A phenylalanine in one strand of the large ribosomal subunit protein bL27c sat at the heart of this site, with isoleucines and a glycine-rich stretch of backbone nearby. The binder was an antibody Fv. All structures and binding effects described here were predicted by computation, and none is an experimental result.

Target sequence: MAHKKGSGSTKNGRDSRSKRLGIKKYGGQTVKSGNIIIRQRGMKFKAGLNTKSGKDDTLFATANGIVFFKKRKNKPTTVDIILS

Starting design: VH: EVQLQESGPSLVKPSQTLSLTCSVTGDSVDSEQWSWIRKFPGNKLEYMGYIAVFDYLSYHPSLKSRISITRDTSKNQYYLQLNSVTTEDTATYYCARFYPDYWGQGTSVTVSS VL: DIVLTQSPATLSVTPGDSVSLSCRASQSGISLKHWYQQKSHESPRLLIKYASTLESGIPSRFSGSGSGTDFTLSINSVETEDFGMYFCQQLSNSRMTFGGGTKLEIK

Modelled complex:
Amino acid sequence: MAHKKGSGSTKNGRDSRSKRLGIKKYGGQTVKSGNIIIRQRGMKFKAGLNTKSGKDDTLFATANGIVFFKKRKNKPTTVDIILS
Amino acid sequence: EVQLQESGPSLVKPSQTLSLTCSVTGDSVDSEQWSWIRKFPGNKLEYMGYIAVFDYLSYHPSLKSRISITRDTSKNQYYLQLNSVTTEDTATYYCARFYPDYWGQGTSVTVSS
Amino acid sequence: DIVLTQSPATLSVTPGDSVSLSCRASQSGISLKHWYQQKSHESPRLLIKYASTLESGIPSRFSGSGSGTDFTLSINSVETEDFGMYFCQQLSNSRMTFGGGTKLEIK
């Protein structure tokens, strides 16, 4: 109990709780238009087909379909939605 | 250009673990999704599972308690481990890249005493 | 579970005939919608991807169509090398399934 209070009780902890970064949908998972795929700071992941970035660099689907990640040497990983 | 080749035992005893290796050339095993598929006697195909970018795993529900798919990027290989096999696991096993668009030659595995 | 039902199970035809193979999914929301050919003692070969896109190196007599839960592989003027098994395939919610297959055989 004591350590959890210290680790999560700051104002930074509260802000972090409301904007948790990371991959929300992985390759092969189904999404609907508007679903968030990745929350990120900066464009570590690039929007591809049927995805768009928001003001905070969040990537979201613009169509229904399947998430597909492509990793290329020396290039940012891209995220496409393969249409249903 | 992309080539996949399965390797491993052709005979495994019941209750043992089947371990197969897929060696990949022409692409990196961490670039996309990499699959294991098997074909039973009688020409039925079963998609066993895949390992995707960032180590996301998806397994056939009937296999979930006994299957493991892993990869080694330094060797450019990925692996199937199937525990506690029975004669019903007798099949031709294929490794394949996503879709799948490229398939290995297949390796026949018989589970028998 | 999404089941892909292929029909017919067997097509017996004479070279030169044109045929259509059907695949129907039990639920909506499927993706990929690929078609594969498998001849005896060979690995499956991708023919059509995304329901209608011809894979590089596949003869133009093969074509695909359909949307939603129903999709079709057509072969215009079947040739002798086309006989074998044909499988459809889908992906939804990280789960791939194949149809039970259609055997194309010589009459």

Numbering is sequential along each chain. Binder residues carry VH or VL, and residues without a prefix belong to the target.

At the start, the central Phe68 lay against VH Glu32 and VH Phe98. The second VH loop covered Ile23, Tyr26, Phe45 and Phe69, while VH Asp30 formed a salt bridge with Lys71. VL rested on Ile66 and Ile82 and hydrogen-bonded to Gly28 and Thr30. This design was the first baseline, meaning the best so far, on which each change was made and judged.

With VH Y56N, predicted binding was far weaker. The tyrosine, in CDR-H2, had lain against Tyr26 and Gln29, and the asparagine design could not be placed reliably on the target. A short polar amide probably lacked the reach and surface to cover Tyr26. The tyrosine stayed.

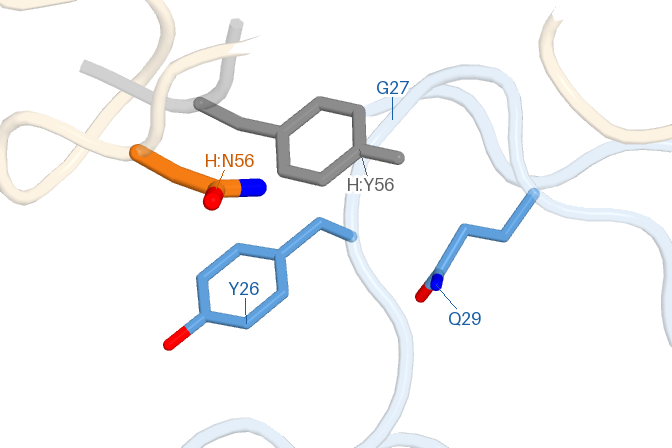
VH Y56N near Tyr26, Gly27 and Gln29, with the old side chain in gray, the new one in orange and target residues in blue. Throughout, dashed lines are the polar contacts of just the one model drawn; the text goes by what most predictions agree on, which may be fewer bonds.

VH V53L + VL S92G scored above the baseline in the calculation, and both were carried forward. In CDR-H2, valine had touched Phe69 and Lys71, whereas leucine in this model rested on Phe69 alone. In CDR-L3, glycine grazed Thr30 and Ile66 as serine had, and also brushed Gly28. VH Phe98 gained contact with Gly28. A longer hydrophobe or a more flexible loop may have helped, but the effects could not be separated.

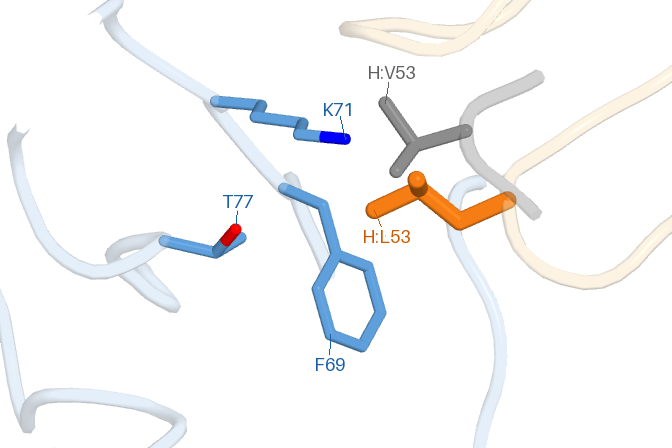
VH V53L with Phe69, Lys71 and Thr77.

VL S31L + VL Y50F underperformed in silico and was dropped. The CDR-L1 serine had by now only skimmed Ser84, and leucine reached Thr30 and Ile66. In CDR-L2, phenylalanine kept the tyrosine's contact with Ile82, while VH Glu32 and VH Gln33 gained contact with Phe68. The added packing did not explain the decline, and neither change could be singled out.

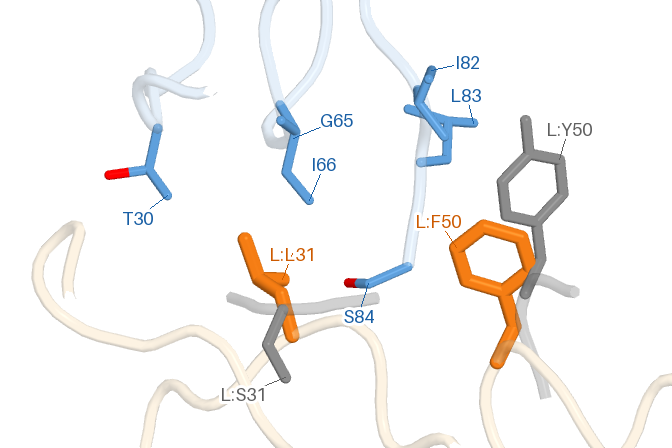
VL S31L + VL Y50F among Thr30, Ile66, Ile82 and Ser84.

Predicted affinity rose with VL Y50Q, which joined the baseline. Glutamine still lay against Ile82 and added a hydrogen bond to the backbone of Leu83. Its methylenes could apparently supply the packing while its amide met a polar group on the strand. In VH, Glu32 gained contact with Phe68, Leu53 with Lys70, and Phe54 with Tyr26.

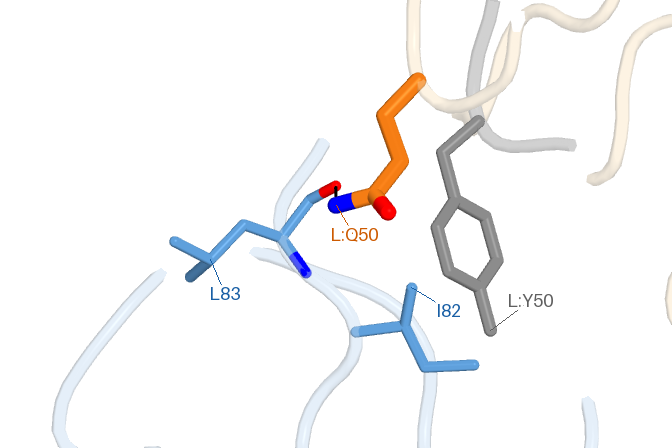
VL Y50Q beside Ile82 and Leu83.

The calculation strongly disfavored VL L91F, so leucine was kept. This CDR-L3 residue had rested on Ile66, and phenylalanine touched Gly28 as well. However, VL Ile30 lost Thr30, and VH Leu53 lost Lys70 and Lys71, both of which it had reached in the baseline. Such distant losses suggested that the larger ring shifted the whole Fv.

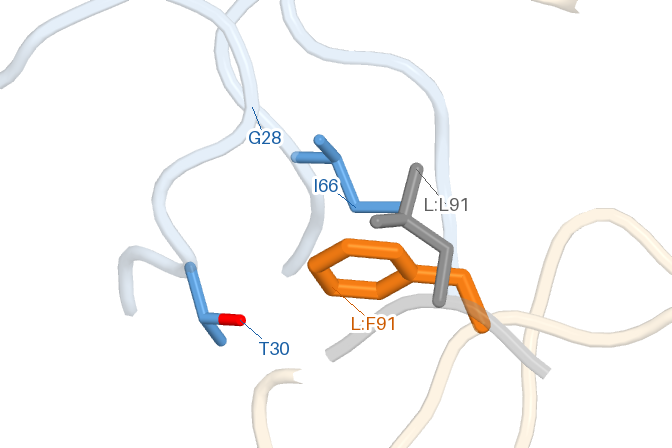
VL L91F with Gly28, Thr30 and Ile66.

VH Y50Q + VL S31N scored far below the baseline in the model and was discarded. VH Tyr50, in CDR-H2, had lain against Gly27 and hydrogen-bonded to its backbone, whereas VL Ser31 had only a marginal contact with Ser84. No dependable complex emerged. Losing the tyrosine seemed the likelier cause, although it was never changed alone.

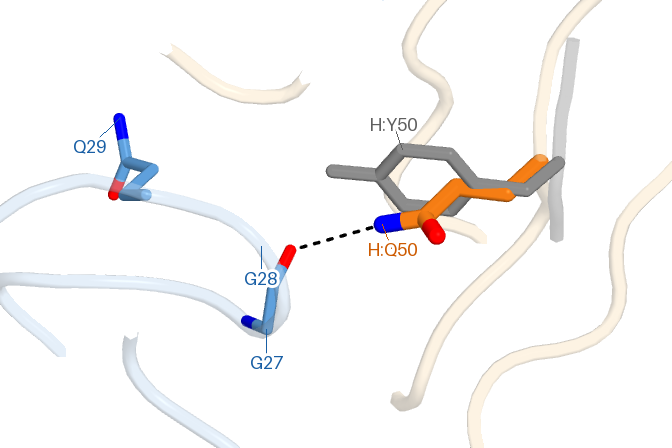
VH Y50Q near Gly27, Gly28 and Gln29.

VH Q33F outperformed the baseline in silico and was adopted. The CDR-H1 glutamine had touched Gly27 and Phe68 and hydrogen-bonded to the Gly28 backbone. Phenylalanine simply lay against Gly28, whose lack of a side chain lets a flat ring approach closely. Next door, VH Glu32 gained hydrogen bonds to the backbone of Gly27 and Phe69, and VH Asp30 gained packing against Lys71. These gains presumably outweighed the losses, which included the backbone bond from VH Ser31 to Lys71 and the contact of VH Leu53 with Lys70.

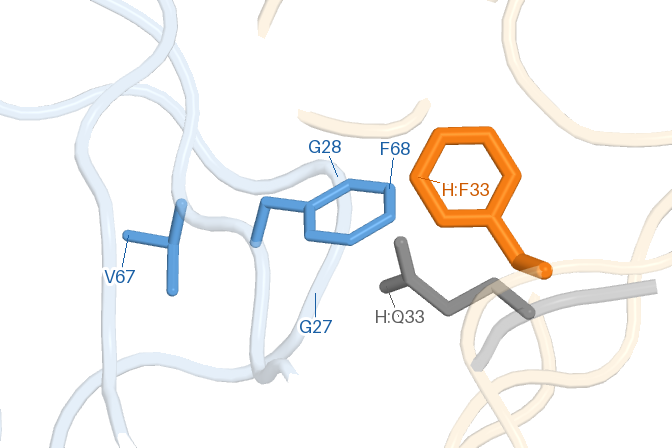
VH Q33F among Gly27, Gly28, Val67 and Phe68.

For VL Q50Y + VL L91F, predicted affinity fell sharply, and neither was kept. The pair removed the glutamine that bonded to Leu83 and put a ring in place of the leucine on Ile66. The resulting pose was too uncertain to interpret, but each substitution went against a preference already seen in a single change.

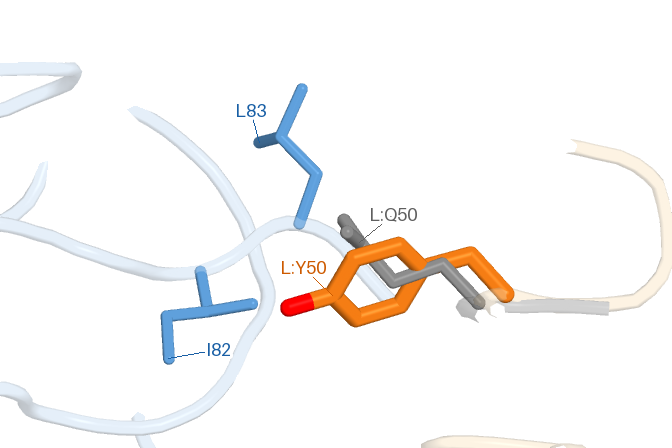
VL Q50Y, laid onto the earlier design's pose, beside Ile82 and Leu83.

Predicted binding was weaker with VL L91F + VL R95I, leaving the baseline in place. Phenylalanine again added Gly28 to the Ile66 contact, while neither arginine nor isoleucine at VL 95 steadily touched the target. VL Ser31 gained a hydrogen bond to Ser84, but VL Ile30 lost Thr30 and Lys32, and VH Tyr99 lost Ile82. The drop was milder than for VL L91F alone, though the baselines differed, so VL R95I could not be credited.

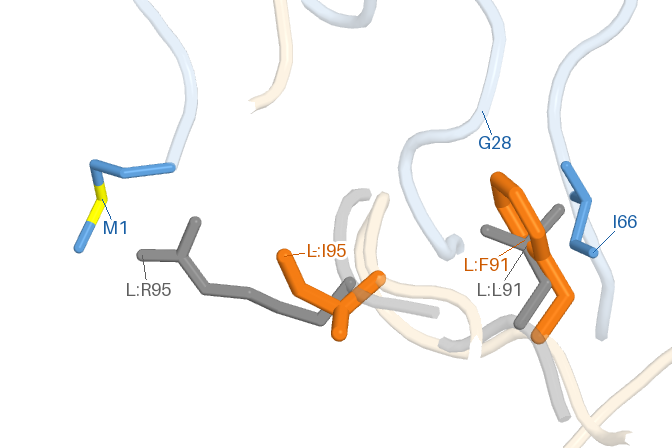
VL L91F + VL R95I with Met1, Gly28 and Ile66.

VH E32W was heavily disfavored by the calculation and set aside. Glutamate had lain along Phe68 and Phe69 while bonding to the backbone of Gly27 and Phe69; tryptophan merely brushed Phe69. VH Phe98 lost Phe68 and VH Tyr99 lost Ile82, although VL Asn93 gained a hydrogen bond to Thr30. The indole probably fitted poorly and could not accept hydrogen bonds as the carboxylate had.

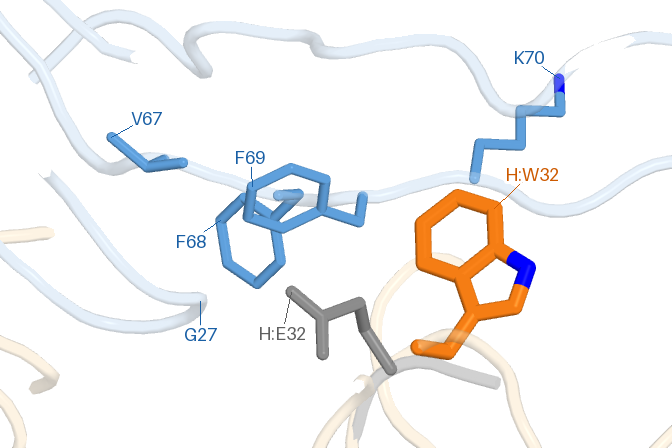
VH E32W near Gly27, Phe68 and Phe69.

VL L91T left predicted binding about level, and the baseline retained leucine. Threonine made only a glancing contact with Ile66, where leucine had sat firmly. Together with the phenylalanine designs, this suggested that excess bulk here cost more than looser packing.

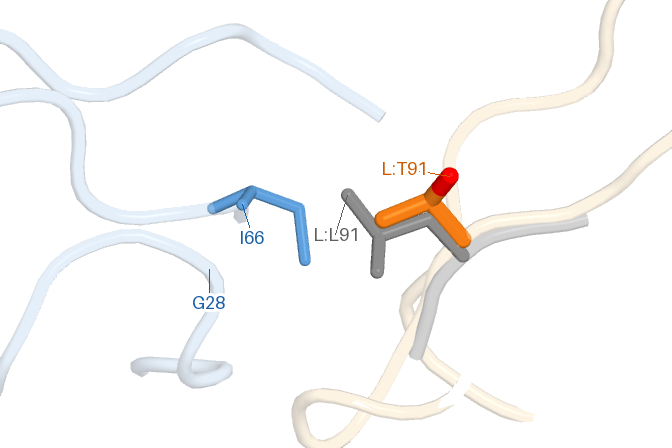
VL L91T with Gly28 and Ile66.

VH F33Y + VL I30S underperformed by a wide margin in silico and went no further. VH Phe33 had covered Gly28, and VL Ile30, in CDR-L1, had spanned Thr30, Lys32, Asn64 and Gly65. The model found no convincing placement for the variant. An added hydroxyl may have crowded the backbone, or serine may have left the isoleucine's patch uncovered.

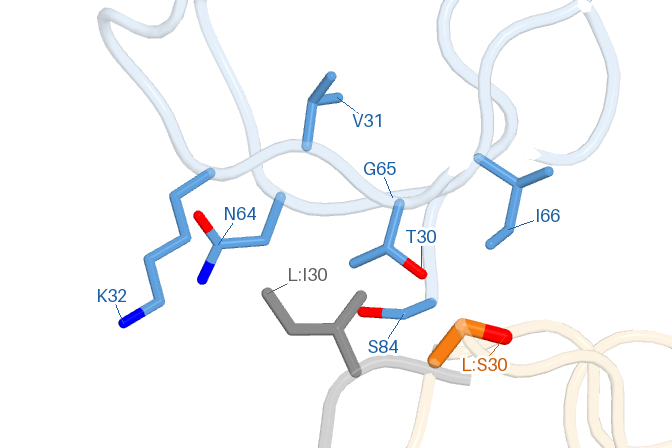
VL I30S, laid onto the earlier design's pose, near Thr30, Lys32, Asn64 and Gly65.

Predicted affinity dropped steeply for VH F54W + VH F98L, and both phenylalanines remained. VH Phe54 had nestled among Ile23, Tyr26, Phe45 and Phe69, and VH Phe98, in CDR-H3, had met Phe68. With no trustworthy pose, either an oversized ring in the hydrophobic cluster or the loss of aromatic packing on Phe68 could have been responsible.

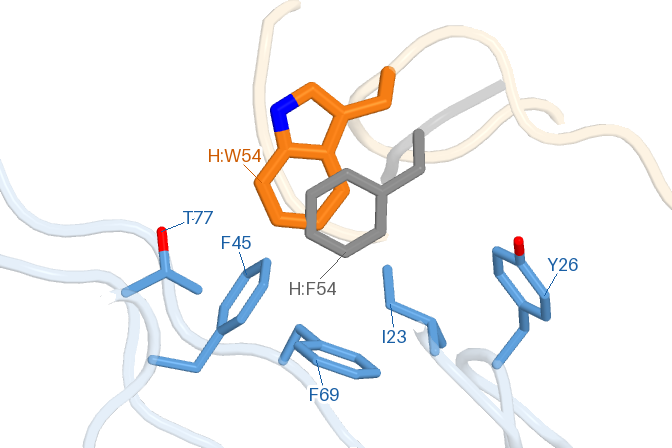
VH F54W, laid onto the earlier design's pose, among Ile23, Tyr26, Phe45 and Phe69.

VH E32K gave much weaker predicted binding and was not retained. The glutamate had engaged the backbone of Gly27 and Phe69, and the lysine design had no well-defined bound position. Lysine's ammonium group cannot accept hydrogen bonds, and its positive charge was probably unwelcome on a lysine-rich target.

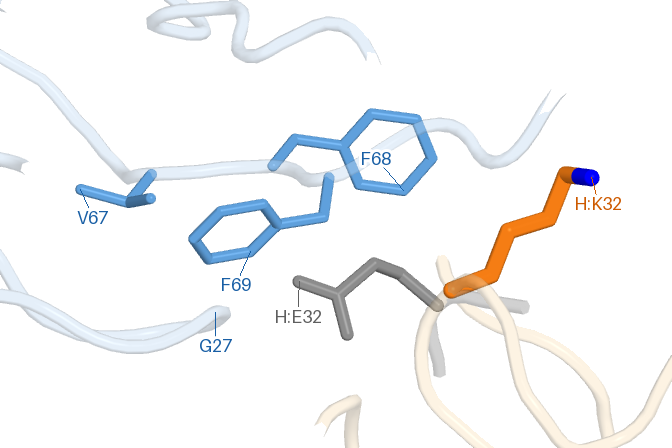
VH E32K near Gly27, Phe68 and Phe69.

VH E32M also scored far below the baseline in the calculation, so glutamate stayed. Methionine preserved the Phe68 contact but lost Phe69 and the backbone hydrogen bonds. VH Asp30 lost its packing on Lys71, VH Tyr99 left Ile82, and VL Leu32 left Ser84. Because methionine is neutral and similar in size, this pointed to the carboxylate itself as the important feature.

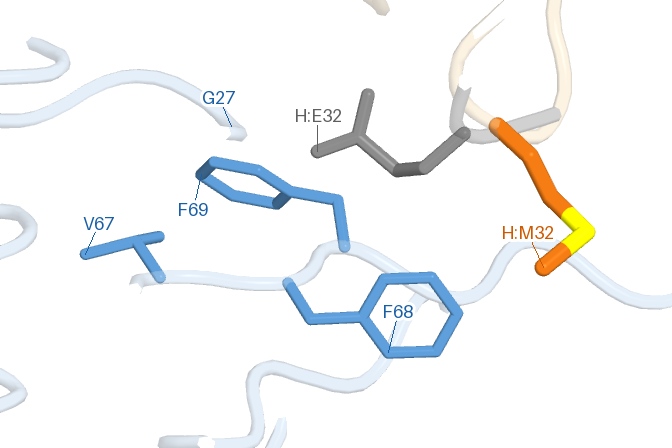
VH E32M with Gly27, Val67, Phe68 and Phe69.

The calculation disfavored VH E32M + VL I30W by a large margin, and the pair was dropped. Methionine again held only Phe68, while tryptophan just grazed Thr30, giving up the isoleucine's broad patch. VH Asp30 lost packing on Lys71, VH Tyr56 its hydrogen bond to Gln29, and VL Gln50 its contact with Ile82. Since VH E32M was costly alone, the tryptophan's share was unclear.

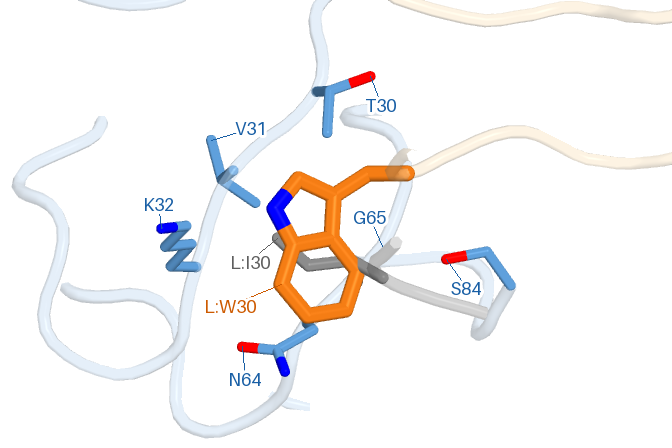
VL I30W near Thr30, Lys32, Asn64 and Gly65.

With VH Y56K + VL S94H, predicted affinity was essentially unchanged, and the baseline stood. Lysine kept the Tyr26 contact, plausibly through a long aliphatic stem that asparagine had lacked, but let go of Gln29. Histidine, in CDR-L3, preserved serine's backbone bond to Gly28 and added packing on Gly28 and Gln29. That may have offset other losses: the bonds from VH Glu32 and VH Tyr50 to Gly27, and VH Asp30's packing on Lys71.

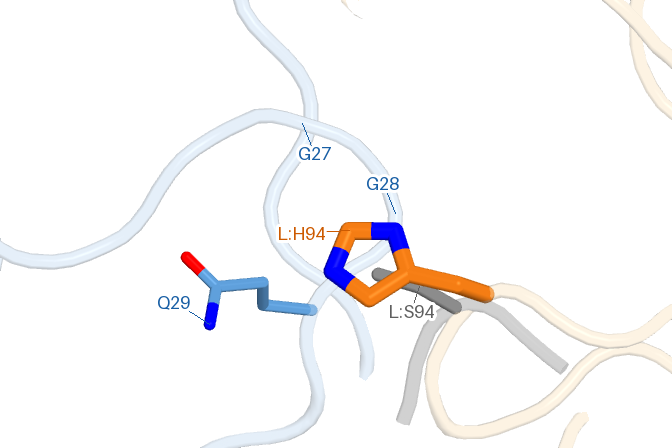
VL S94H beside Gly27, Gly28 and Gln29.

VH L53N made predicted binding far weaker and was rejected. Leucine had touched Phe69 and Lys71, and asparagine kept only Phe69. VH Ser31 gained packing on Lys71 as VH Asp30 lost it, and VH Glu32 lost its bonds to the target backbone. A polar amide seemed ill suited to a surface that had accommodated valine and leucine, and it may have unsettled CDR-H1.

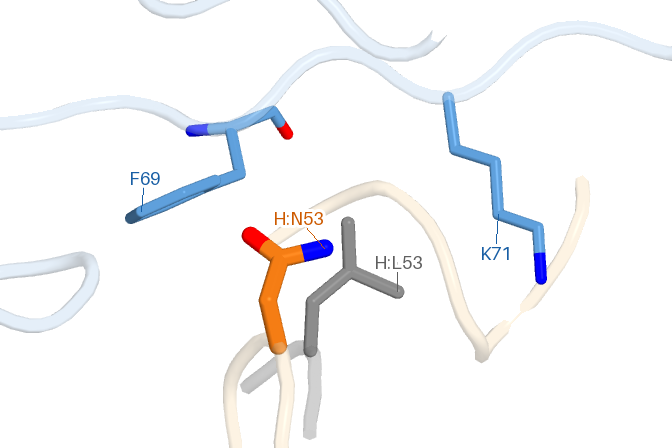
VH L53N with Phe69 and Lys71.

The best design overall combined VH Q33F + VH V53L + VL Y50Q + VL S92G. It scored far above the start in the calculation, with a moderately confident predicted interface.

Final design: VH: EVQLQESGPSLVKPSQTLSLTCSVTGDSVDSEFWSWIRKFPGNKLEYMGYIALFDYLSYHPSLKSRISITRDTSKNQYYLQLNSVTTEDTATYYCARFYPDYWGQGTSVTVSS VL: DIVLTQSPATLSVTPGDSVSLSCRASQSGISLKHWYQQKSHESPRLLIKQASTLESGIPSRFSGSGSGTDFTLSINSVETEDFGMYFCQQLGNSRMTFGGGTKLEIK

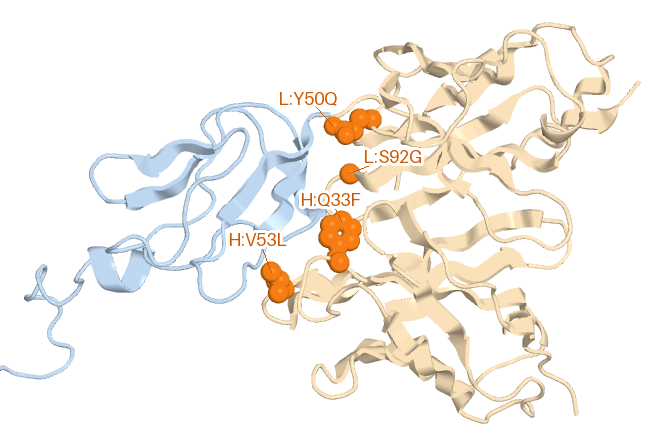
The whole final complex, with the target in pale blue, the binder in pale orange and side chains that differ from the start as orange spheres.

For this target, the predictions favored hydrophobic cover combined with polar groups that reached its backbone. The clearest preference was for glutamate at VH 32, bonding to Phe69 and Gly27. Single changes also supported phenylalanine at VH 33 over Gly28, glutamine at VL 50 against Ile82 and Leu83, and a nonpolar residue such as leucine at VH 53 on Phe69. VH 56 appeared to need enough length to reach Tyr26, and VL 91 a modest side chain beside Ile66.

VH Tyr50 on Gly27, VH Phe54 in the hydrophobic cluster, VH Phe98 on Phe68 and VL Ile30 near Thr30 also looked worth keeping, although they were changed only in pairs. The salt bridge from VH Asp30 to Lys71 was never tested directly. The predictions argued against replacing the VH 32 carboxylate, placing asparagine at VH 53 or VH 56, or fitting phenylalanine into VL 91, where added local packing came with contacts lost elsewhere.